Q: What are the two sequences?

A: The target is an O-methyltransferase from Actinomycetes, possibly just one domain of it: MEERHSVSLPDTIRTFTKEIWDHVLASDISISELSSSVPQLTYLMELVHTAEVRTVLEIGFNVGFSSHAFLSASDDVQVVSFDLPENKAAWIGKEFIDQRFPGRHQLIMEDSRTALPKFIAEHGESLFDLAFVDGGHEYEAVKSDIDYCRVLCRPGSLIVVDDLTPWVPWGTGPTRAWTEVLETGDIKQEQIYRDGILADRIEGPADRVWAQGRVR

The starting design is a 91-residue minibinder: GFKMKFTKKQQKFLHKIVKKLDPDDFVEFVMKLDKALIKIMVETGGEPKEISDKKFKKYLAEILKEMVEELKDEDPELAEFLEEKKEELEQ

The predicted pose of the binder on its target:
Amino acid sequence: MEERHSVSLPDTIRTFTKEIWDHVLASDISISELSSSVPQLTYLMELVHTAEVRTVLEIGFNVGFSSHAFLSASDDVQVVSFDLPENKAAWIGKEFIDQRFPGRHQLIMEDSRTALPKFIAEHGESLFDLAFVDGGHEYEAVKSDIDYCRVLCRPGSLIVVDDLTPWVPWGTGPTRAWTEVLETGDIKQEQIYRDGILADRIEGPADRVWAQGRVR
Amino acid sequence: GFKMKFTKKQQKFLHKIVKKLDPDDFVEFVMKLDKALIKIMVETGGEPKEISDKKFKKYLAEILKEMVEELKDEDPELAEFLEEKKEELEQ
Repeated sequence: MEERHSVSLPDTIRTFTKEIWDHVLASDISISELSSSVPQLTYLMELVHTAEVRTVLEIGFNVGFSSHAFLSASDDVQVVSFDLPENKAAWIGKEFIDQRFPGRHQLIMEDSRTALPKFIAEHGESLFDLAFVDGGHEYEAVKSDIDYCRVLCRPGSLIVVDDLTPWVPWGTGPTRAWTEVLETGDIKQEQIYRDGILADRIEGPADRVWAQGRVR
Repeated sequence: GFKMKFTKKQQKFLHKIVKKLDPDDFVEFVMKLDKALIKIMVETGGEPKEISDKKFKKYLAEILKEMVEELKDEDPELAEFLEEKKEELEQ
């Protein structure tokens, strides 16, 4: 009996990102974001697996790259994602996610600044093991997302914040919001990544910077 | 969140390329395209906008040129295909 070759985690990531792209590009709906960083998706998948995350809150679904990574990490992962109603391509990605991971994903197409407090009022607090903040880039939007995600996550839970690149216009809001939250002591920063490489601080040049934190 | 948008014409052109790429070449292509989109966003002030055909053609031609040079010895058939797409883009 011949030994089967195992597909590596990076190869798995590359494969599903291409599959999502093929699916969306075949549609008549314009794609609005390319965000298919193999290093970041690999990090997210590994984080969920090693930390035994079961429930993920995601702000910013786009076409489902990160949701796909979370759901691929383990069969018991459930994801709730929020995105803006204007992102019509999200429904193409949602269709693909549901085909692959039936019953494991919820998509809420409403501005997170209004949807998150409604979600808290309906379902309560401390519901999630991990929050991924990858939504709007304006300071007010990111600050609101982090504050509500902190409430929706259990104490000791993970929070990952993207777009910490203050040397470009879309990175100033997220970086300011993250810095302010860290100053309150409500979240403890654990790790920073620059283009997939562990770093001591937020600094450029870099294309992508994100941070891993813990809710206190 | 929303960033730059491709027009339908641009998206169909990208699909022709992506369909021919295996996952490794695809990821290299998208990484180069993502860097180009970051440059475009900086040049245009960072709001979600449709990408102009002029910028799309300029940056995609540069990407295809780089990939042709990288692949010409290793995968000459794919390199020839990408050169053809680069020529179509410049028409």

Q: Where do they meet?

A: The binder's two contacting helices lie against a target helix carrying R14, K18, W21 and L25, and reach the target's W170, D207 and R208. Its N-terminal loop follows the target loop around S30 to L34. All structures and outcomes here are computed predictions, with nothing measured in an assay. Each trial mutates the reference, meaning the best design so far.

Q: The first trial makes F6L and F26L. Binder F6 touches the target's S30, I31 and L34, and F26 rests on its T17, K18 and W21. Is affinity likely to be gained or lost?

A: Likely neither, so the starting design remains the reference. L26 keeps all three partners, suggesting that leucine can substitute for the ring. L6 retains only the backbone hydrogen bond to target S30.

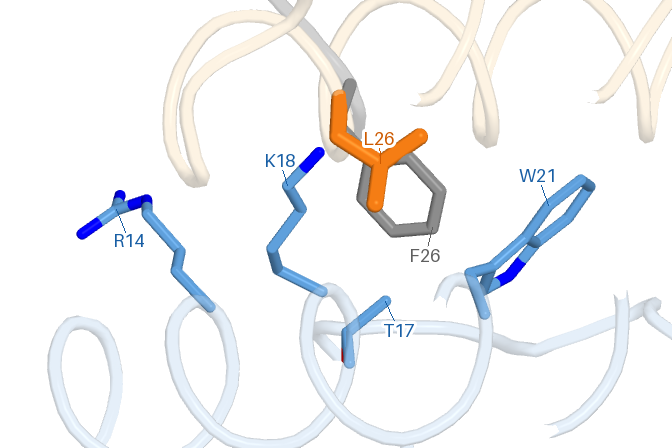
F26L beside target T17, K18 and W21, with the old side chain gray, the new one orange and target residues blue. Only one of the repeated predictions is pictured each time, with dashes for its possible hydrogen bonds; the text counts only contacts that most of the models share.

Q: Next come Q11K, M41G and E74P. Binder Q11 hydrogen-bonds to the target backbone at V24, S27, I29 and I31, M41 touches target W170, and E74 has no lasting contact. What is the predicted consequence for binding?

A: Improvement. This variant becomes the reference. K11 lies against target L25 and hydrogen-bonds to S27 and the I29 backbone. G41 almost loses target W170, and P74 stays off the interface. The contacts don't explain the gain, and no single mutation can be credited.

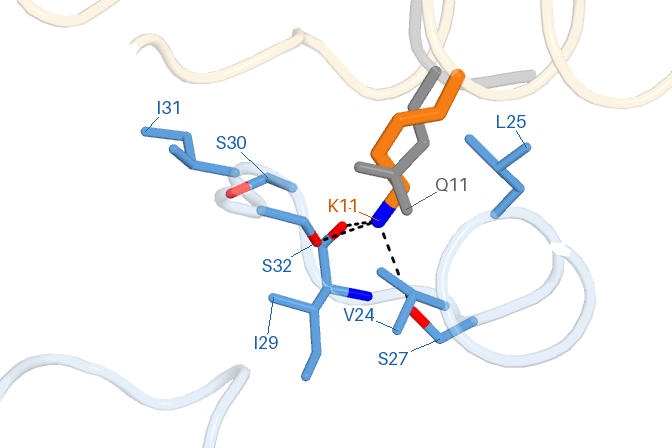
Q11K near target L25, S27 and I29.

Q: Now F26K, I38L and V42F. Binder F26 covers target T17, K18 and W21, I38 meets W170 and D207, and V42 meets V168 and W170. In which direction is binding predicted to move?

A: Sharply downward, and the reference stands. No reliable pose emerges, so the new contacts are unknown. Burying a positive charge beside target K18 and W21 is a plausible cause, though the other mutations may contribute.

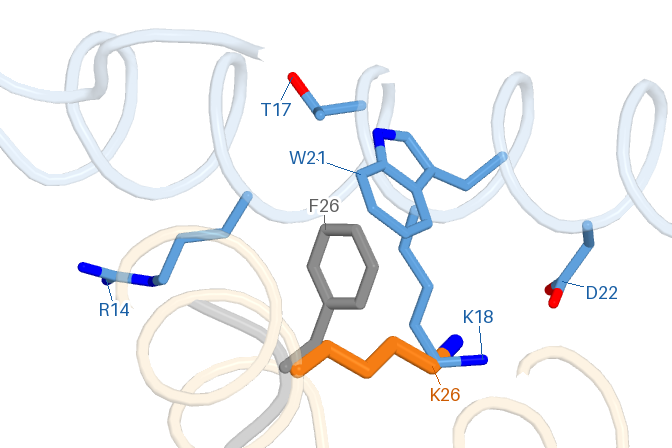
F26K laid onto the earlier design's pose, near target K18 and W21.

Q: Binder F26 sits on that same patch, and K35 forms a salt bridge with target D207. How would F26Q with K35N change the modelled interaction?

A: It would weaken it greatly, so neither is kept. The pose shifts, Q26 holds only target K18, and N35 scarcely reaches D207. A polar amide probably covers target W21 poorly, but the lost salt bridge may also matter.

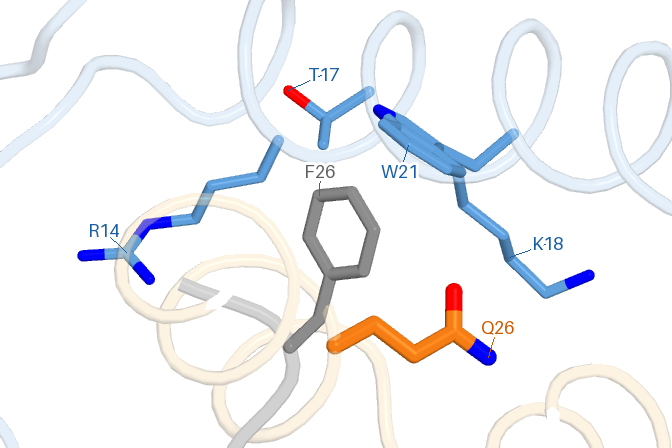
F26Q with target T17, K18 and W21.

Q: Take F2M, H15I and D34R. Binder F2 touches target W170, H15 touches L25 and A26, and D34 pairs with R208. Is the variant predicted to bind worse than the reference?

A: No, it is about equivalent, and the reference stays. M2 keeps target W170 and adds E33, while I15 keeps only L25. R34 hydrogen-bonds to target S35 and the D207 backbone but brings like charge near R208. The original salt bridge appears dispensable.

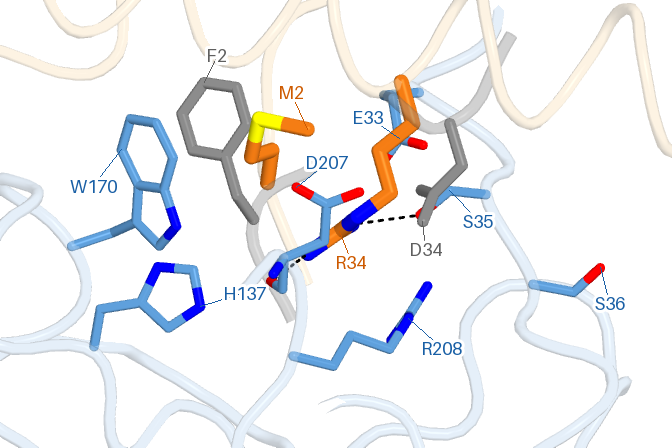
D34R and F2M among target E33, S35, W170, D207 and R208.

Q: Consider F2L and K8R, where binder F2 leans on target W170 and K8 bonds to the D28 backbone. Is a gain or loss of affinity likely?

A: Affinity probably holds, leaving the reference unchanged. L2 still meets target W170, so an aromatic ring seems unnecessary. R8 forms a salt bridge with target D28, perhaps too exposed to water to add much.

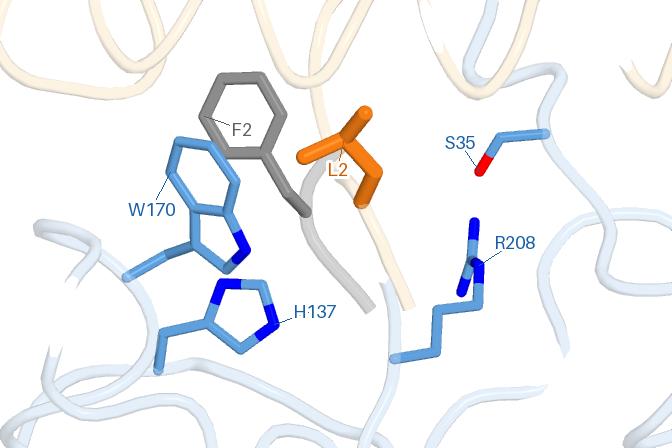
F2L near target H137 and W170.

Q: Next are K11N and D34L. Binder K11 contacts target L25, S27 and I29, and D34 pairs with R208. What is the predicted effect on binding?

A: Improvement. Both mutations enter the reference. N11 keeps just the hydrogen bond to the target's I29 backbone. Binder L34 only grazes the target's own L34, which binder V30 now contacts too. Removing a charge beside this hydrophobic spot may help, though the two mutations aren't separated.

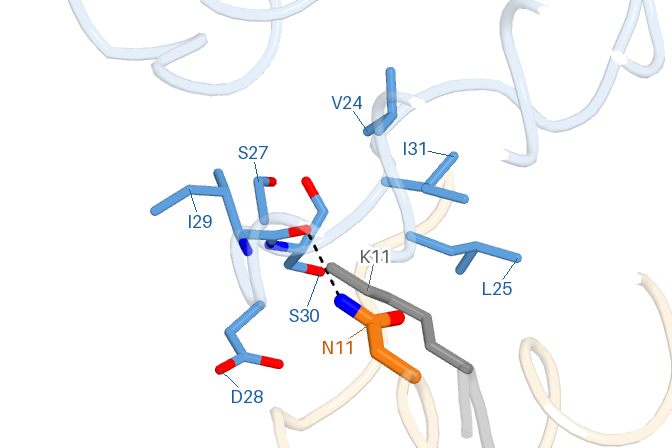
K11N beside target L25, S27 and I29.

Q: Then K3Q and L34I. Binder K3 just brushes target S32, N62 and G135, and binder L34 brushes target L34. Which way do the predictions push binding?

A: Downward, so the reference stays. Q3 remains peripheral, and I34 settles against target L34 and S35. However, binder M4 loses its backbone bond to target S32, and binder E47 loses target H137 and W170. Those indirect losses may outweigh the closer packing.

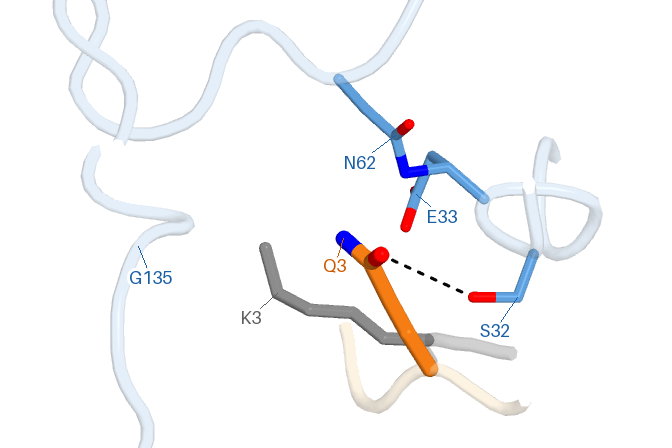
K3Q near target S32, E33 and N62.

Q: Binder F2 touches target W170, L21 makes a backbone hydrogen bond to K18, and G45 skims P169. How would F2Y, L21A and G45F alter the predicted interaction?

A: They would weaken it greatly and are dropped. Y2 keeps target W170, but A21 and F45 make no lasting contact. The pose shifts, and binder F6 leaves target S30 and L34. Shrinking L21 or replacing a flexible glycine could have disturbed the binder's loops.

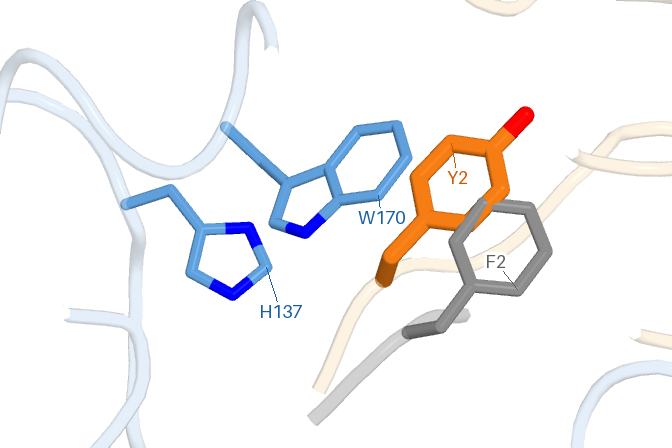
F2Y beside target H137 and W170.

Q: Now K8Q and L21F. Binder K8 lies against target D28, and L21 bonds through its backbone to K18. Is this a worse binder than the reference in the model?

A: No, it is comparable, and the reference is retained. Q8 bonds to the target's D28 backbone, and F21 preserves the bond to K18. A large hydrophobic side chain at binder position 21 may be enough to keep that backbone in place.

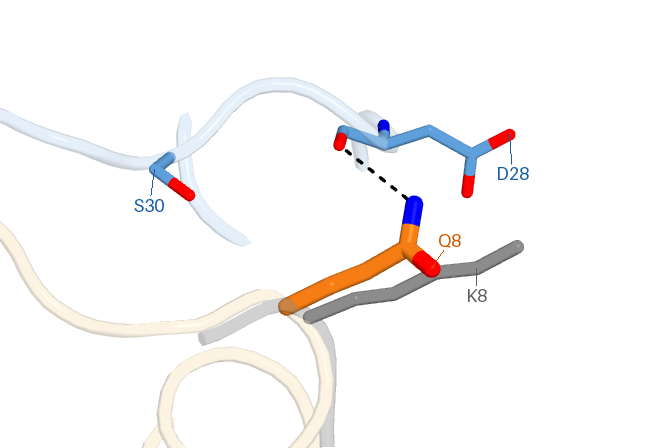
K8Q near target D28 and S30.

Q: What about K3H, K8V and L37Q? Binder K3 hardly reaches target S32, N62 and G135, K8 touches D28, and L37 touches target L34. Is affinity likely to rise or fall?

A: Likely neither, and none is carried forward. H3 hydrogen-bonds to target E33, V8 rests on D28 and I29, and Q37 only skims S32. Binder G1, M4 and E47 each lose a hydrogen bond, so gains and losses may cancel.

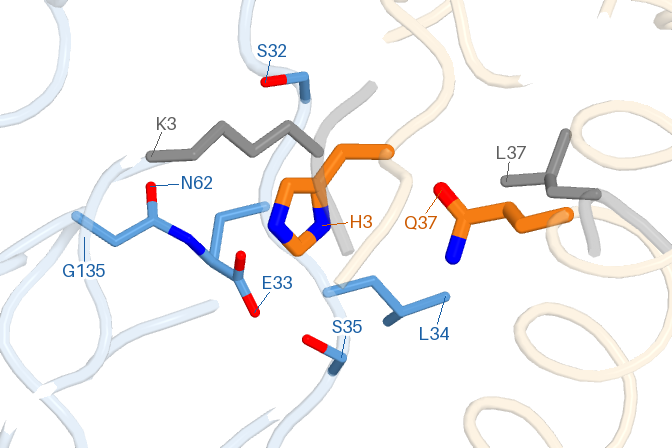
K3H and L37Q around target S32, E33 and L34.

Q: Next, L21H and P23A. Binder L21 has its backbone bond to target K18, and P23 nestles against R14, T15 and K18. What verdict describes the expected consequence for binding?

A: Decline. It is a large one, and the reference stands. The pose moves, H21 barely reaches target K18, and A23 loses steady contact. Proline probably both fits this surface and steadies the start of the binder's second helix, but either mutation could be responsible.

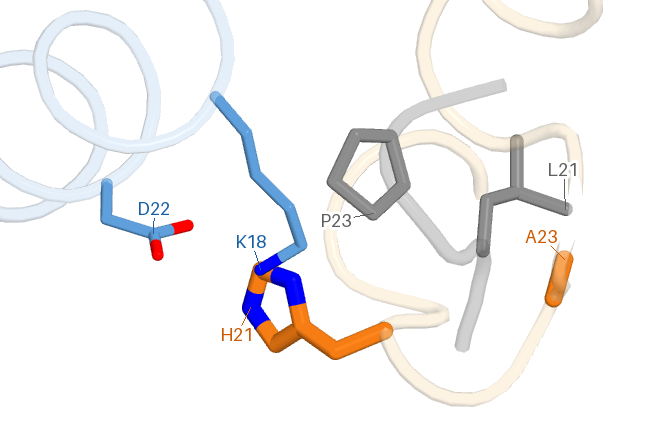
P23A and L21H near target K18 and D22, with the old binder laid onto the new pose.

Q: L21N and F26I follow, replacing the binder residue that bonds to target K18 and the one covering T17, K18 and W21. Where is binding predicted to go?

A: Steeply downward, so both are discarded. In a shifted pose, N21 has no stable contact and I26 only grazes target W21. Since leucine was tolerated at binder position 26, isoleucine's branching near the backbone may fit badly, or the polar N21 may be the main cause.

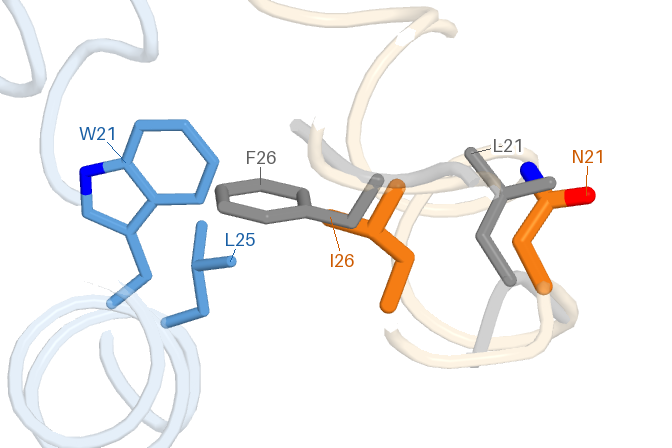
F26I and L21N near target W21 and L25, with the old binder laid onto the new pose.

Q: Binder K3 sits loosely by target S32, N62 and G135, while V30 contacts W21 and target L34. How would K3R with V30Q change the computed interaction?

A: It would strengthen it, giving a new reference. Q30 keeps target W21 and hydrogen-bonds to S36 and the backbone of target L34, while R3 makes only glancing contacts. Glutamine seems suited to a spot where a hydrophobic patch meets a polar loop, although its effect isn't isolated.

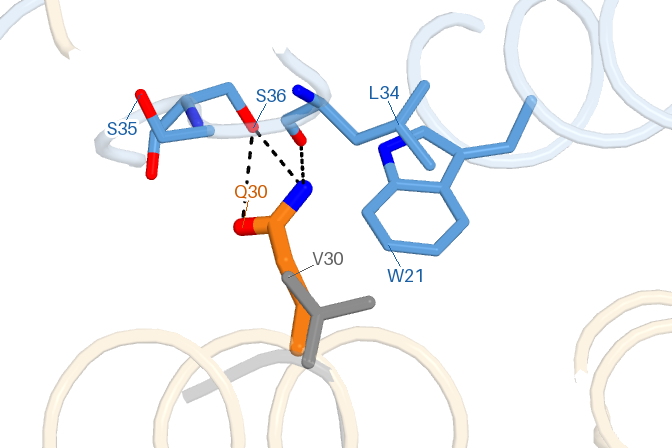
V30Q among target W21, L34, S35 and S36.

Q: Now M4W, D22M and V42T. Binder M4 pairs backbones with target S32, D22 grazes K18, and V42 grazes V168 and W170. Is the variant predicted to be worse than the reference?

A: Yes, much worse, and it is set aside. All three new residues keep the old contacts, and the only loss is binder E47's packing against target W170. The contacts don't account for so large a drop.

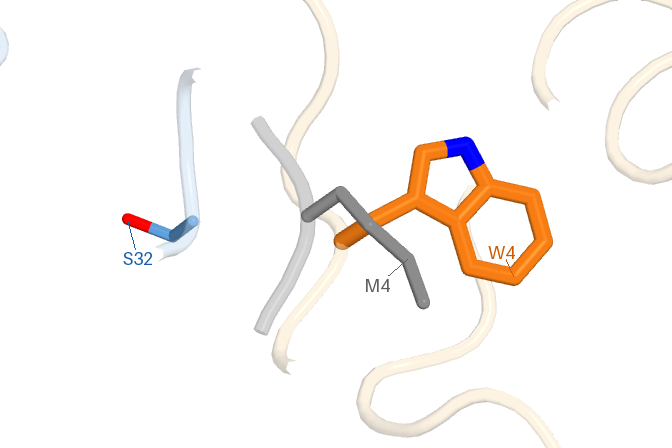
M4W beside target S32.

Q: Take F2P and N11K, with binder F2 on target W170 and N11 now against L25. Is affinity likely to be gained or lost?

A: It probably holds, so the reference stays. P2 still touches target W170. K11 meets target L25 and I31 and bonds to the S27 and I29 backbones. Binder G1 and M4 lose their backbone hydrogen bonds, possibly offsetting that.

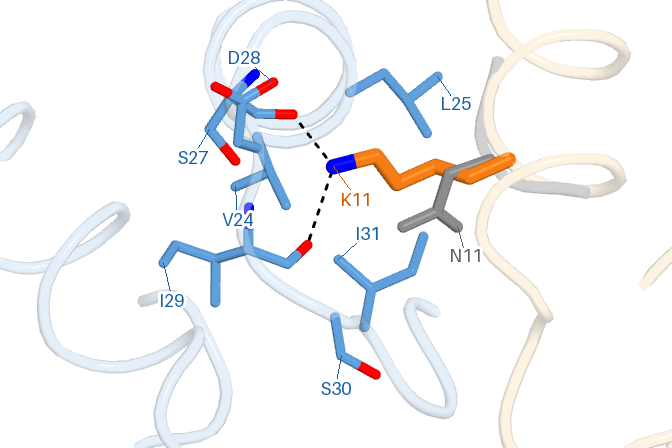
N11K with target L25, S27, I29 and I31.

Q: Then P23V and E47R. Binder P23 contacts target R14, T15 and K18, and E47 bonds to H137 and touches W170. What is predicted for binding?

A: Decline. Neither mutation is kept. V23 retains only target R14, and R47 makes no lasting contact. Both replacements of proline accompany losses, which suggests its shape matters, but losing the bond to target H137 could also explain this one.

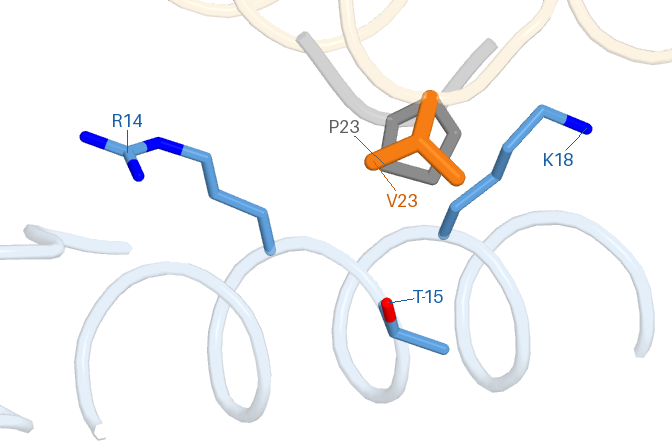
P23V beside target R14, T15 and K18.

Q: Consider M4L, N11K and D24K. Binder M4 pairs with the target's S32 backbone, N11 touches L25, and D24 forms a salt bridge with R14 while close to the like-charged D11. Which way is binding expected to move?

A: Nowhere much, and the reference stands. L4 pairs with the target's E33 backbone instead, and K11 again bonds to S27 and I29. K24 gives up the salt bridge but also removes the repulsion from target D11, perhaps an even trade.

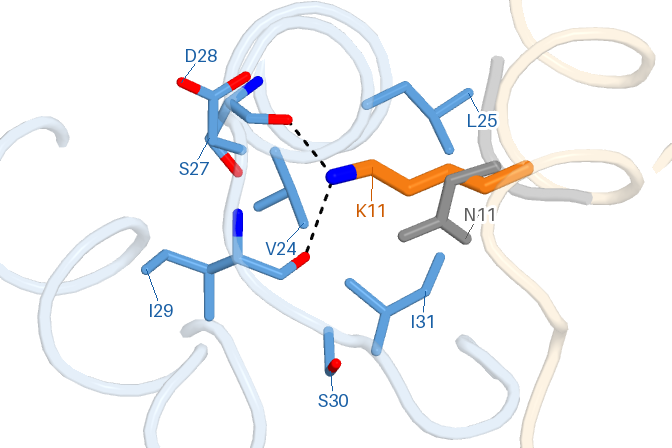
N11K near target L25, S27, I29 and I31.

Q: Which design is best overall?

A: The one carrying K3R, Q11N, V30Q, D34L, M41G and E74P. It is predicted to bind far better than the start, with a confidently modelled interface: GFRMKFTKKQNKFLHKIVKKLDPDDFVEFQMKLLKALIKIGVETGGEPKEISDKKFKKYLAEILKEMVEELKDPDPELAEFLEEKKEELEQ

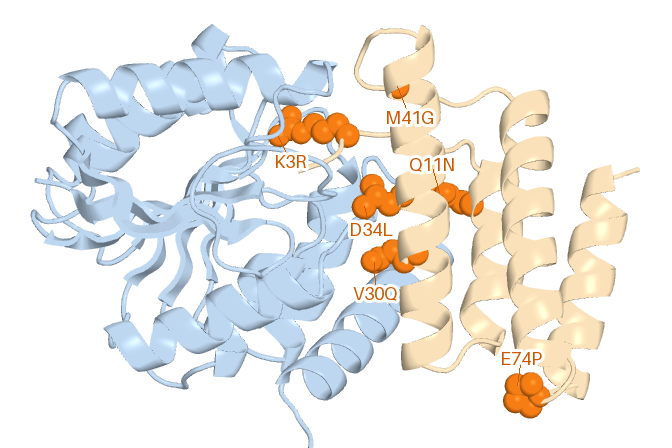
The final complex, with the target pale blue, the binder pale orange and side chains that differ from the start as orange spheres.

Q: What does this target want from a binder?

A: The predictions favor a hydrophobic core against the target's R14 to L25 helix: phenylalanine or leucine at binder positions 21 and 26, and proline at 23. At the polar edge, they favor glutamine at 30 for target S36, with leucine at 34. The best design also keeps backbone bonds from binder G1, M4 and F6, the K35 salt bridge to target D207, and E47 against target H137 and W170. Binder position 2 accepts several nonpolar residues, 8 is permissive, and 11 takes asparagine or lysine.

The predictions argue against small or polar residues at binder position 21, lysine, glutamine or isoleucine at 26, and replacing P23. Both variants that changed V42 also fared badly. Each of these mutations came with others, so the warnings remain inferences.